# Designing a minibinder for a DJ-1/PfpI domain protein

The target is a DJ-1/PfpI domain-containing protein from Mycoplasmatota.

Target sequence: MKGLIVLGNGFEDVEAISVIDVLRRSKLEIDTVTNNKTLEVETAFGITLYAQKFLKDVNEKDYDFLVIPGGRAVRTVWGNDRDLPELITKFVTAKKLVAAICAGPLLVGRLGYYKDLPYTCFPGSETYITAGKYSPKEGVITAGNFITAKAMGYAIDFGLAIIEYLQGQRQREQIYQSIRGEL

Starting binder: GLALPSWDEAYRRAVARAIDSFRDPDEDDETVRDQFNYQLEELREDGDEAGQRELRRAYNEAMAARRRRR

Co-folded model of the target and the binder:
């Protein structure tokens, strides 16, 4: 199984990198994709790295799941992007997992895709979401083909929830123990 | 392609929804405060001084009204 994670200037460091780390430990492939003009991406806290691909060059059919981190990128880079909403819609229409954390859920929820489902997000960002059952006390929620997580402090649990969704509870538990040094 | 509202329109609607929440007696104070803080920060980052003053005024009026009802 192969996933996509979206990176853009100001993406939240821990939310993206810890998910990449945790998923790759579980032998899940994940490609980094950017809507920046170049493959160079600066994180919310000033780290410079390179994405593997441009968002405009990916085909949803080559991937099984999509991950959207938070950070100021949600408002300043992804909010006005024209390709990202189309990509999200392709994954949703194909009934593939779309996982989003922190402010990232607003990009999915503003399209109406959380209708009749519980979701969580960074507190206050739910003002962009017109449909769905806002559940602010939950750190991580799996519902339908969606996973949502509240904030950076839940980034590892968010990655573990993706593992559980794709590979099952036993694999989740093995990775949970391993990343804590409990073999 | 999918027809989407502009970000400016989505942003204005989100601010309006926050103000509606301030005025909703059934909305809890913590949710209202979180929405106020989120929208205030976005207005501040955009340099919208008039918007910040308007949001603060709406929030303060609503919170005063909430205190009187208790």
């Amino acid at each position: 199984m192969k996933g996509l994670i979206v990176l853009g200037n100001g993406f939240e460091d821990v939310e993206a990198i810890s998910v990449i780390d945790v998923l790759r430990r579980s032998k899940l492939e994940i490609d980094t994709v950017t809507n920046n003009k170049t493959l160079e991406v600066e994180t919310a806290f000033g780290i410079t790295l390179y994405a593997q691909k441009f968002l405009k060059d990916v085909n949803e059919k080559d991937y099984d799941f999509l991950v959207i981190p938070g950070g100021r990128a949600v408002r300043t880079v992804w909010g006005n992007d024209r390709d990202l909403p189309e990509l999200i819609t392709k994954f949703v229409t194909a009934k593939k997992l779309v996982a989003a954390i922190c402010a990232g859920p607003l990009l999915v929820g503003r399209l109406g895709y959380y209708k009749d489902l519980p979701y969580t997000c960074f507190p206050g960002s739910e003002t962009y979401i017109t449909a769905g059952k806002y559940s602010p006390k939950e750190g991580v929620i799996t519902a339908g083909n969606f996973i949502t997580a509240k904030a950076m402090g839940y980034a590892i649990d968010f990655g573990l929830a993706i593992i559980e969704y794709l590979q099952g509870q036993r694999q989740r538990e093995q990775i949970y123990q391993s990343i804590r040094g409990e073999l | 392609g999918l027809a989407l509202p502009s970000w400016d329109e989505a942003y204005r609607r989100a601010v309006a929804r926050a103000i509606d929440s301030f005025r909703d007696p059934d909305e809890d104070d913590e949710t209202v405060r979180d929405q106020f803080n989120y929208q205030l920060e976005e207005l501040r980052e955009d340099g919208d001084e008039a918007g910040q003053r308007e949001l603060r005024r709406a929030y303060n009026e609503a919170m005063a009204a909430r205190r009187r009802r208790r």

All structures and binding outcomes here are computed predictions, not laboratory measurements.

## Step 1: Y38T/D46Y

The starting binder is the first template. In its second helix, Y38 rests against target F122, G124 and S125, and D46 forms a salt bridge with target R75. Y38T/D46Y: keep or toss?

Prediction: Toss; binding worsens sharply. No reliable bound arrangement emerges. Losing the ring, the charge pair or both could be responsible.

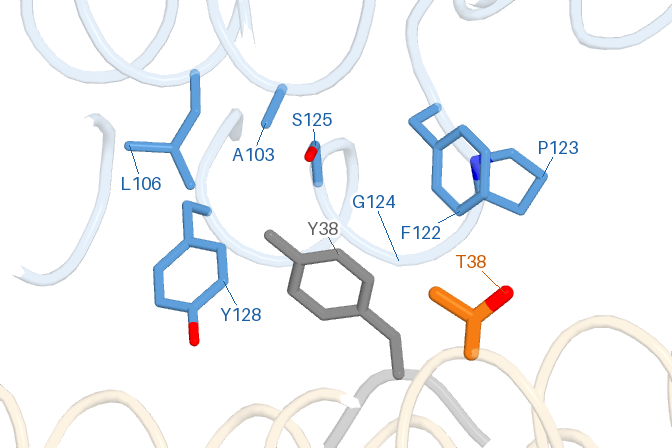
Y38T near target F122, G124 and S125, with the old side chain gray, the new one orange and target residues blue. Here and below, any dashes link polar atoms that lie close in one sampled model; the description keeps to bonds found in a majority of the models.

## Step 2: Q35H/Y38N

Binder Q35, in helix 2, hydrogen-bonds to target E126 and touches T127, while Y38 covers target F122, G124 and S125. Is Q35H/Y38N neutral for predicted binding?

Prediction: No, it is highly detrimental. The binder's placement becomes uncertain. Asparagine probably cannot cover the same surface as a ring, though the histidine may share the blame.

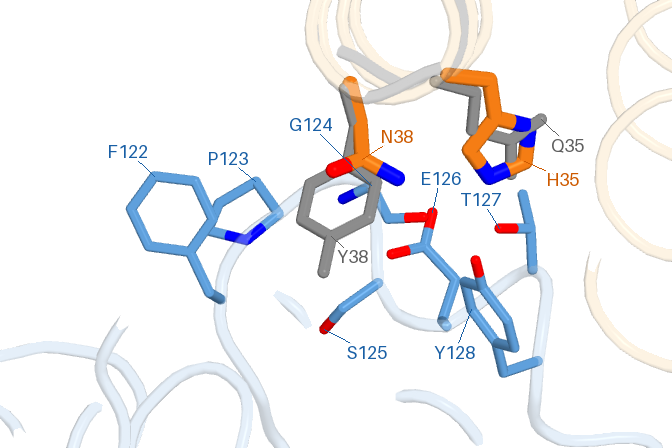
Q35H/Y38N, overlaid on the template's pose, near target F122, E126 and T127.

## Step 3: Y38F/E41R

Binder Y38 lies on target F122, G124 and S125; nearby E41 has no consistent target contact. Only variants expected to improve binding make the budget. Does Y38F/E41R qualify?

Prediction: It qualifies; binding goes up, and this becomes the template. F38 keeps those contacts and adds target Y128, which binder A10 now also touches. R41 only grazes target F122. A ring without a hydroxyl may fit better, but neither change is tested alone.

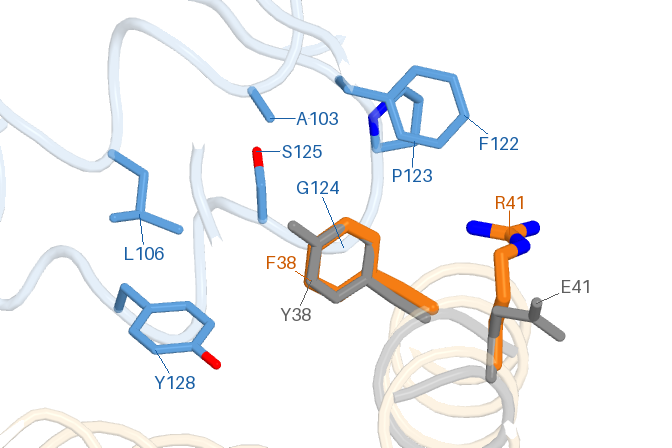
Y38F/E41R near target F122, G124, S125 and Y128.

## Step 4: W7M/D34Q

In helix 1, binder W7 contacts target R75, G79, N80, L106 and Y128, with a backbone hydrogen bond to N80. Binder D34, in helix 2, touches target P123. Does W7M/D34Q give better modelled binding?

Prediction: No, much worse. The complex cannot be placed with confidence, and the two changes' effects cannot be separated.

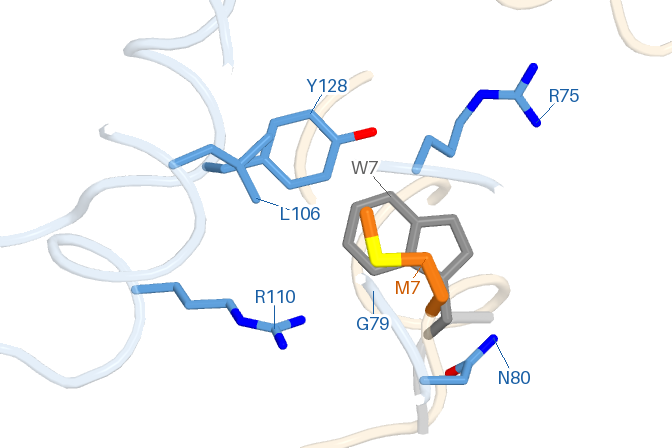
W7M near target R75, G79, N80 and Y128.

## Step 5: W7M/Q35A

Binder W7 again starts against the target patch around N80, and Q35 hydrogen-bonds to target E126. W7M/Q35A: keep or toss?

Prediction: Toss; binding falls steeply. There is no dependable pose. Alanine cannot make the side-chain bond to E126, a plausible cost, though methionine's share is unknown.

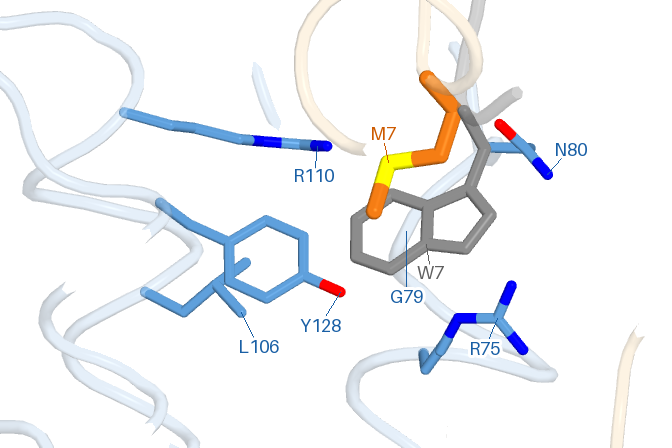
W7M beside target R75, N80, L106 and Y128.

## Step 6: R17T

Binder R17, in helix 1, hydrogen-bonds to the backbone of target T127 and leans on T130. Is R17T neutral for predicted binding?

Prediction: Yes, about neutral, and the template stays. Threonine gives up both interactions but packs against T127, suggesting that the arginine's hydrogen bond is dispensable.

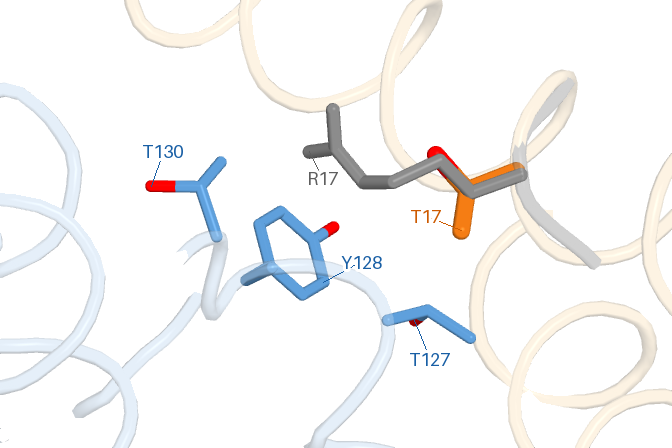
R17T near target T127, Y128 and T130.

## Step 7: A14P

Binder A14, in helix 1, sits against target T127 and Y128. The budget covers only expected gains in binding. Does A14P qualify?

Prediction: It doesn't; binding drops a long way. No trustworthy pose remains. Proline lacks the backbone NH that a helix needs, so it probably distorts this contact surface.

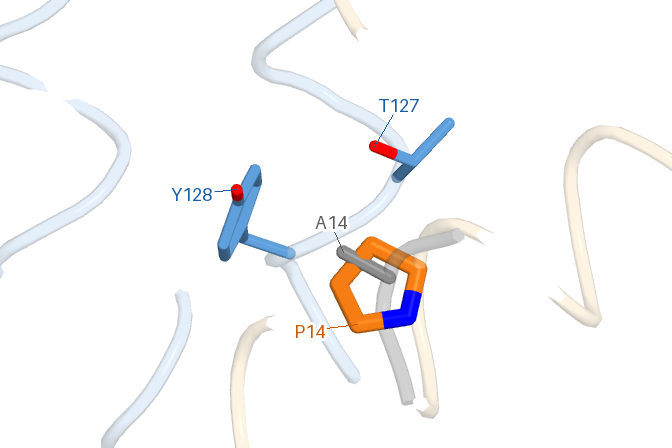
A14P near target T127 and Y128.

## Step 8: E45K

Binder E45, in helix 2, forms a salt bridge with target R75. Is the binder predicted to bind better with E45K?

Prediction: No, worse. Lysine finds no lasting partner. Binder A10's contact and E42's hydrogen bond with target Y128 also vanish, although Q35 gains packing on target E126. Putting a positive charge beside R75 likely turns attraction into repulsion.

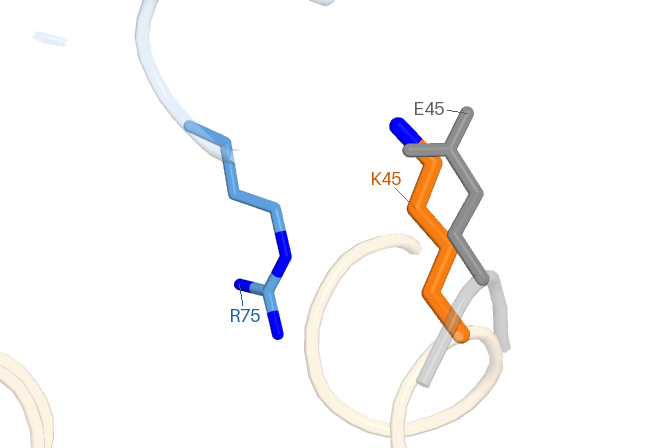
E45K near target R75.

## Step 9: D46F

Binder D46 also pairs with target R75. D46F: keep or toss?

Prediction: Toss; binding weakens. Phenylalanine makes no consistent target contact, so the salt bridge appears to be lost with nothing in return.

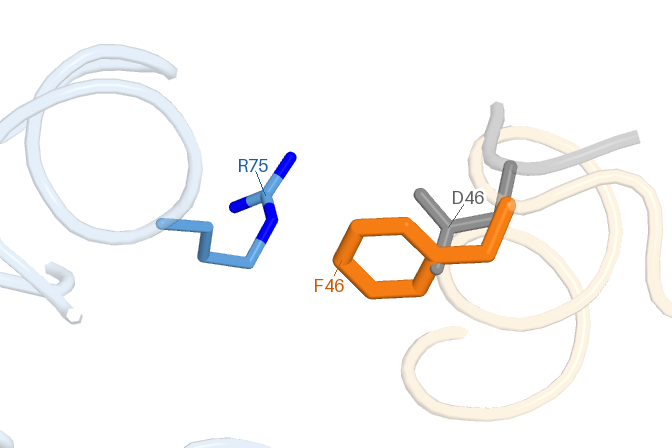
D46F near target R75.

## Step 10: L2M/R17F

Binder L2, in the opening loop, has no regular target contact; R17 touches target T130 and bonds to T127's backbone. Is L2M/R17F neutral for predicted binding?

Prediction: No, it is strongly detrimental. M2 stays uninvolved and F17 packs on target T127. Binder W7 gains target R110 but loses its bond to N80, and binder A10 leaves target Y128. Since threonine is tolerated at 17, the bulky ring may be shifting helix 1, though L2M cannot be excluded.

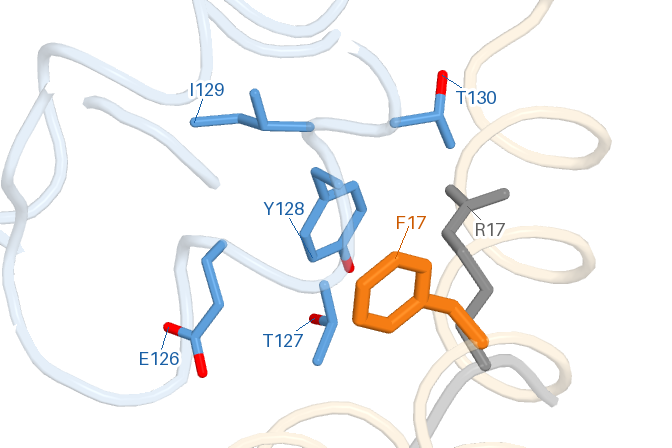
R17F near target T127, Y128 and T130.

## Step 11: D34L/F38Q

Binder D34 touches target P123, and F38 lies across target F122, G124, S125 and Y128. With funds only for expected binding improvements, does D34L/F38Q qualify?

Prediction: It doesn't; binding goes far down. The docking becomes unreliable. Every replacement of the ring at 38 with a polar, nonaromatic residue has fared badly, suggesting the ring matters, but each came with a second change.

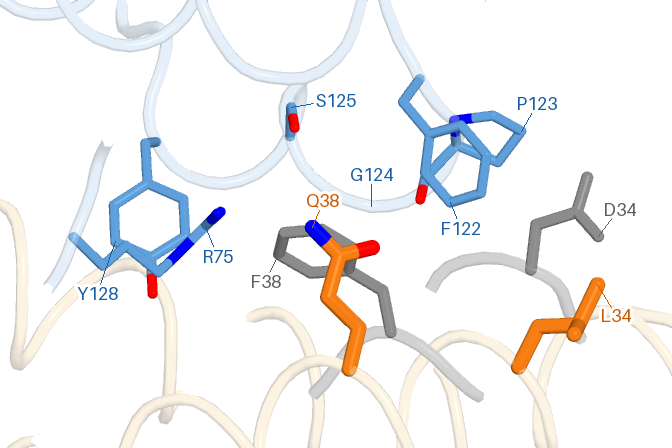
D34L/F38Q near target F122, P123, G124 and Y128.

## Step 12: Q35F

Binder Q35 hydrogen-bonds to target E126 and rests on T127. Does Q35F give better modelled binding?

Prediction: No, far worse. No convincing pose is found. Phenylalanine is bulky and cannot donate that hydrogen bond. Together with the histidine and alanine variants, this suggests a need for glutamine's particular reach and polar tip.

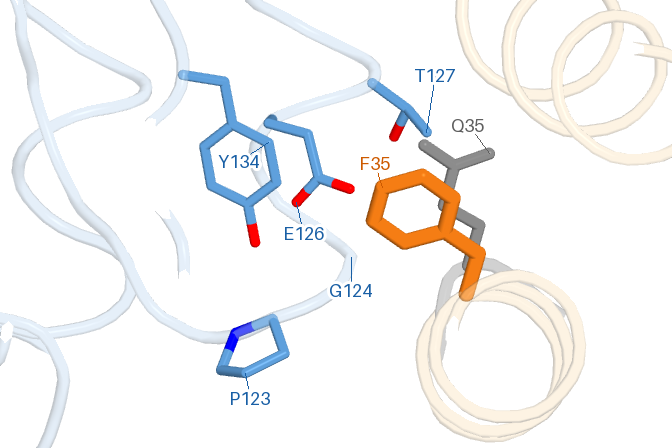
Q35F, overlaid on the template's pose, near target E126 and T127.

## Step 13: Q39E

Binder Q39, in helix 2, hydrogen-bonds to target T127. Q39E: keep or toss?

Prediction: Toss; binding worsens greatly. The bound position is no longer well defined. Glutamate has nearly the same shape, so the likely cause is its negative charge or its inability to donate a hydrogen bond.

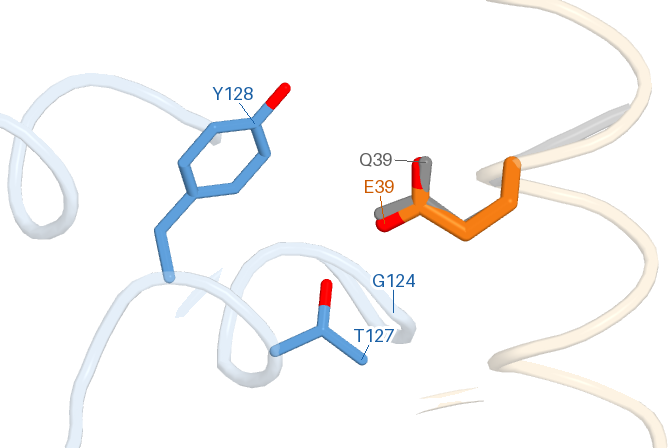
Q39E, overlaid on the template's pose, near target G124, T127 and Y128.

## Step 14: W7M/Y11Q

Binder W7 contacts target R75, G79, N80, L106 and Y128, while Y11, a helical turn away, only brushes Y128. Is W7M/Y11Q neutral for predicted binding?

Prediction: No, it is beneficial, and becomes the template. M7 lets go of L106 but retains the other contacts and the backbone bond to N80. Q11 packs on target Y128, perhaps because slimmer side chains let the helix settle there. Neither change earns sole credit, but methionine is evidently workable, so steps 4 and 5 may owe more to D34Q and Q35A.

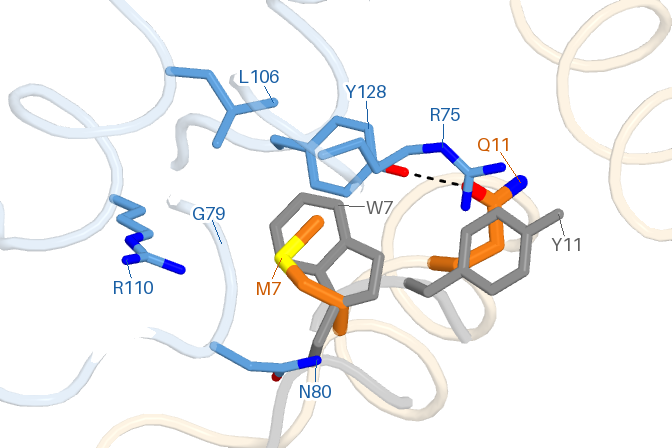
W7M/Y11Q near target R75, G79, N80 and Y128.

## Step 15: Q39H

Binder Q39 still hydrogen-bonds to target T127. The budget again demands an expected gain in binding. Does Q39H qualify?

Prediction: It qualifies; binding rises, and the change is kept. Histidine preserves the bond and adds packing on target Y128. Unlike glutamate, it can donate a hydrogen bond, and its ring probably supplies useful extra surface.

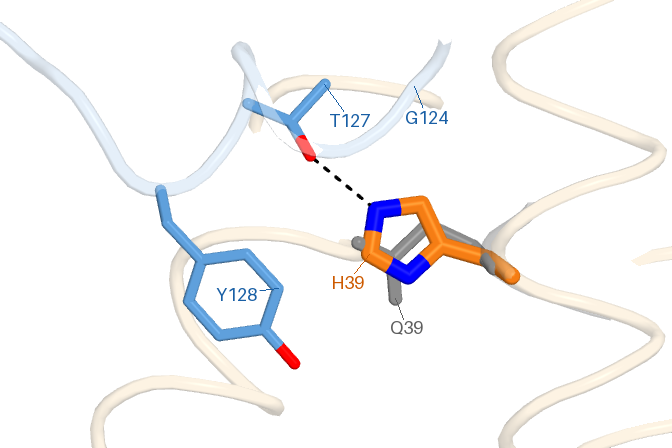
Q39H near target G124, T127 and Y128.

## What the predictions favor

The best design carries W7M/Y11Q/Y38F/Q39H/E41R. It has a confidently modelled interface and is predicted to bind far better than the start.

Final binder: GLALPSMDEAQRRAVARAIDSFRDPDEDDETVRDQFNFHLRELREDGDEAGQRELRRAYNEAMAARRRRR

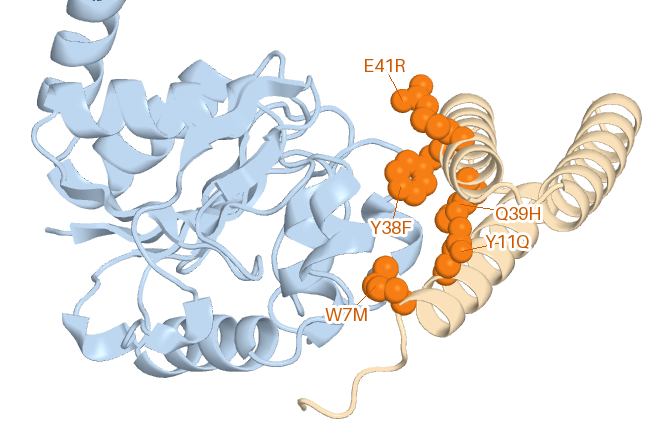
The final complex, with the target pale blue, the binder pale orange and side chains that differ from the start as orange spheres.

The predictions favor surrounding target Y128, here with binder M7, A10, Q11, A14, F38, H39 and E42. Position 38 seems to need an aromatic ring over target F122, G124 and S125. Glutamine at 35 and histidine at 39 supply hydrogen bonds to target E126 and T127. Methionine at 7, paired with glutamine at 11, suits the patch around target N80, while binder L4 covers target P85, R110 and L111.

Target R75 favors acidic partners. Binder E42 and D46 form the final salt bridges, and E45 is worth retaining although its own bridge is absent from the final model. Position 17 accepts arginine or threonine.

Avoid proline at 14, phenylalanine at 35 or 46, glutamate at 39 and lysine at 45. On the weaker evidence of paired changes, also avoid removing the ring at 38, replacing D34 or adding a bulky ring at 17.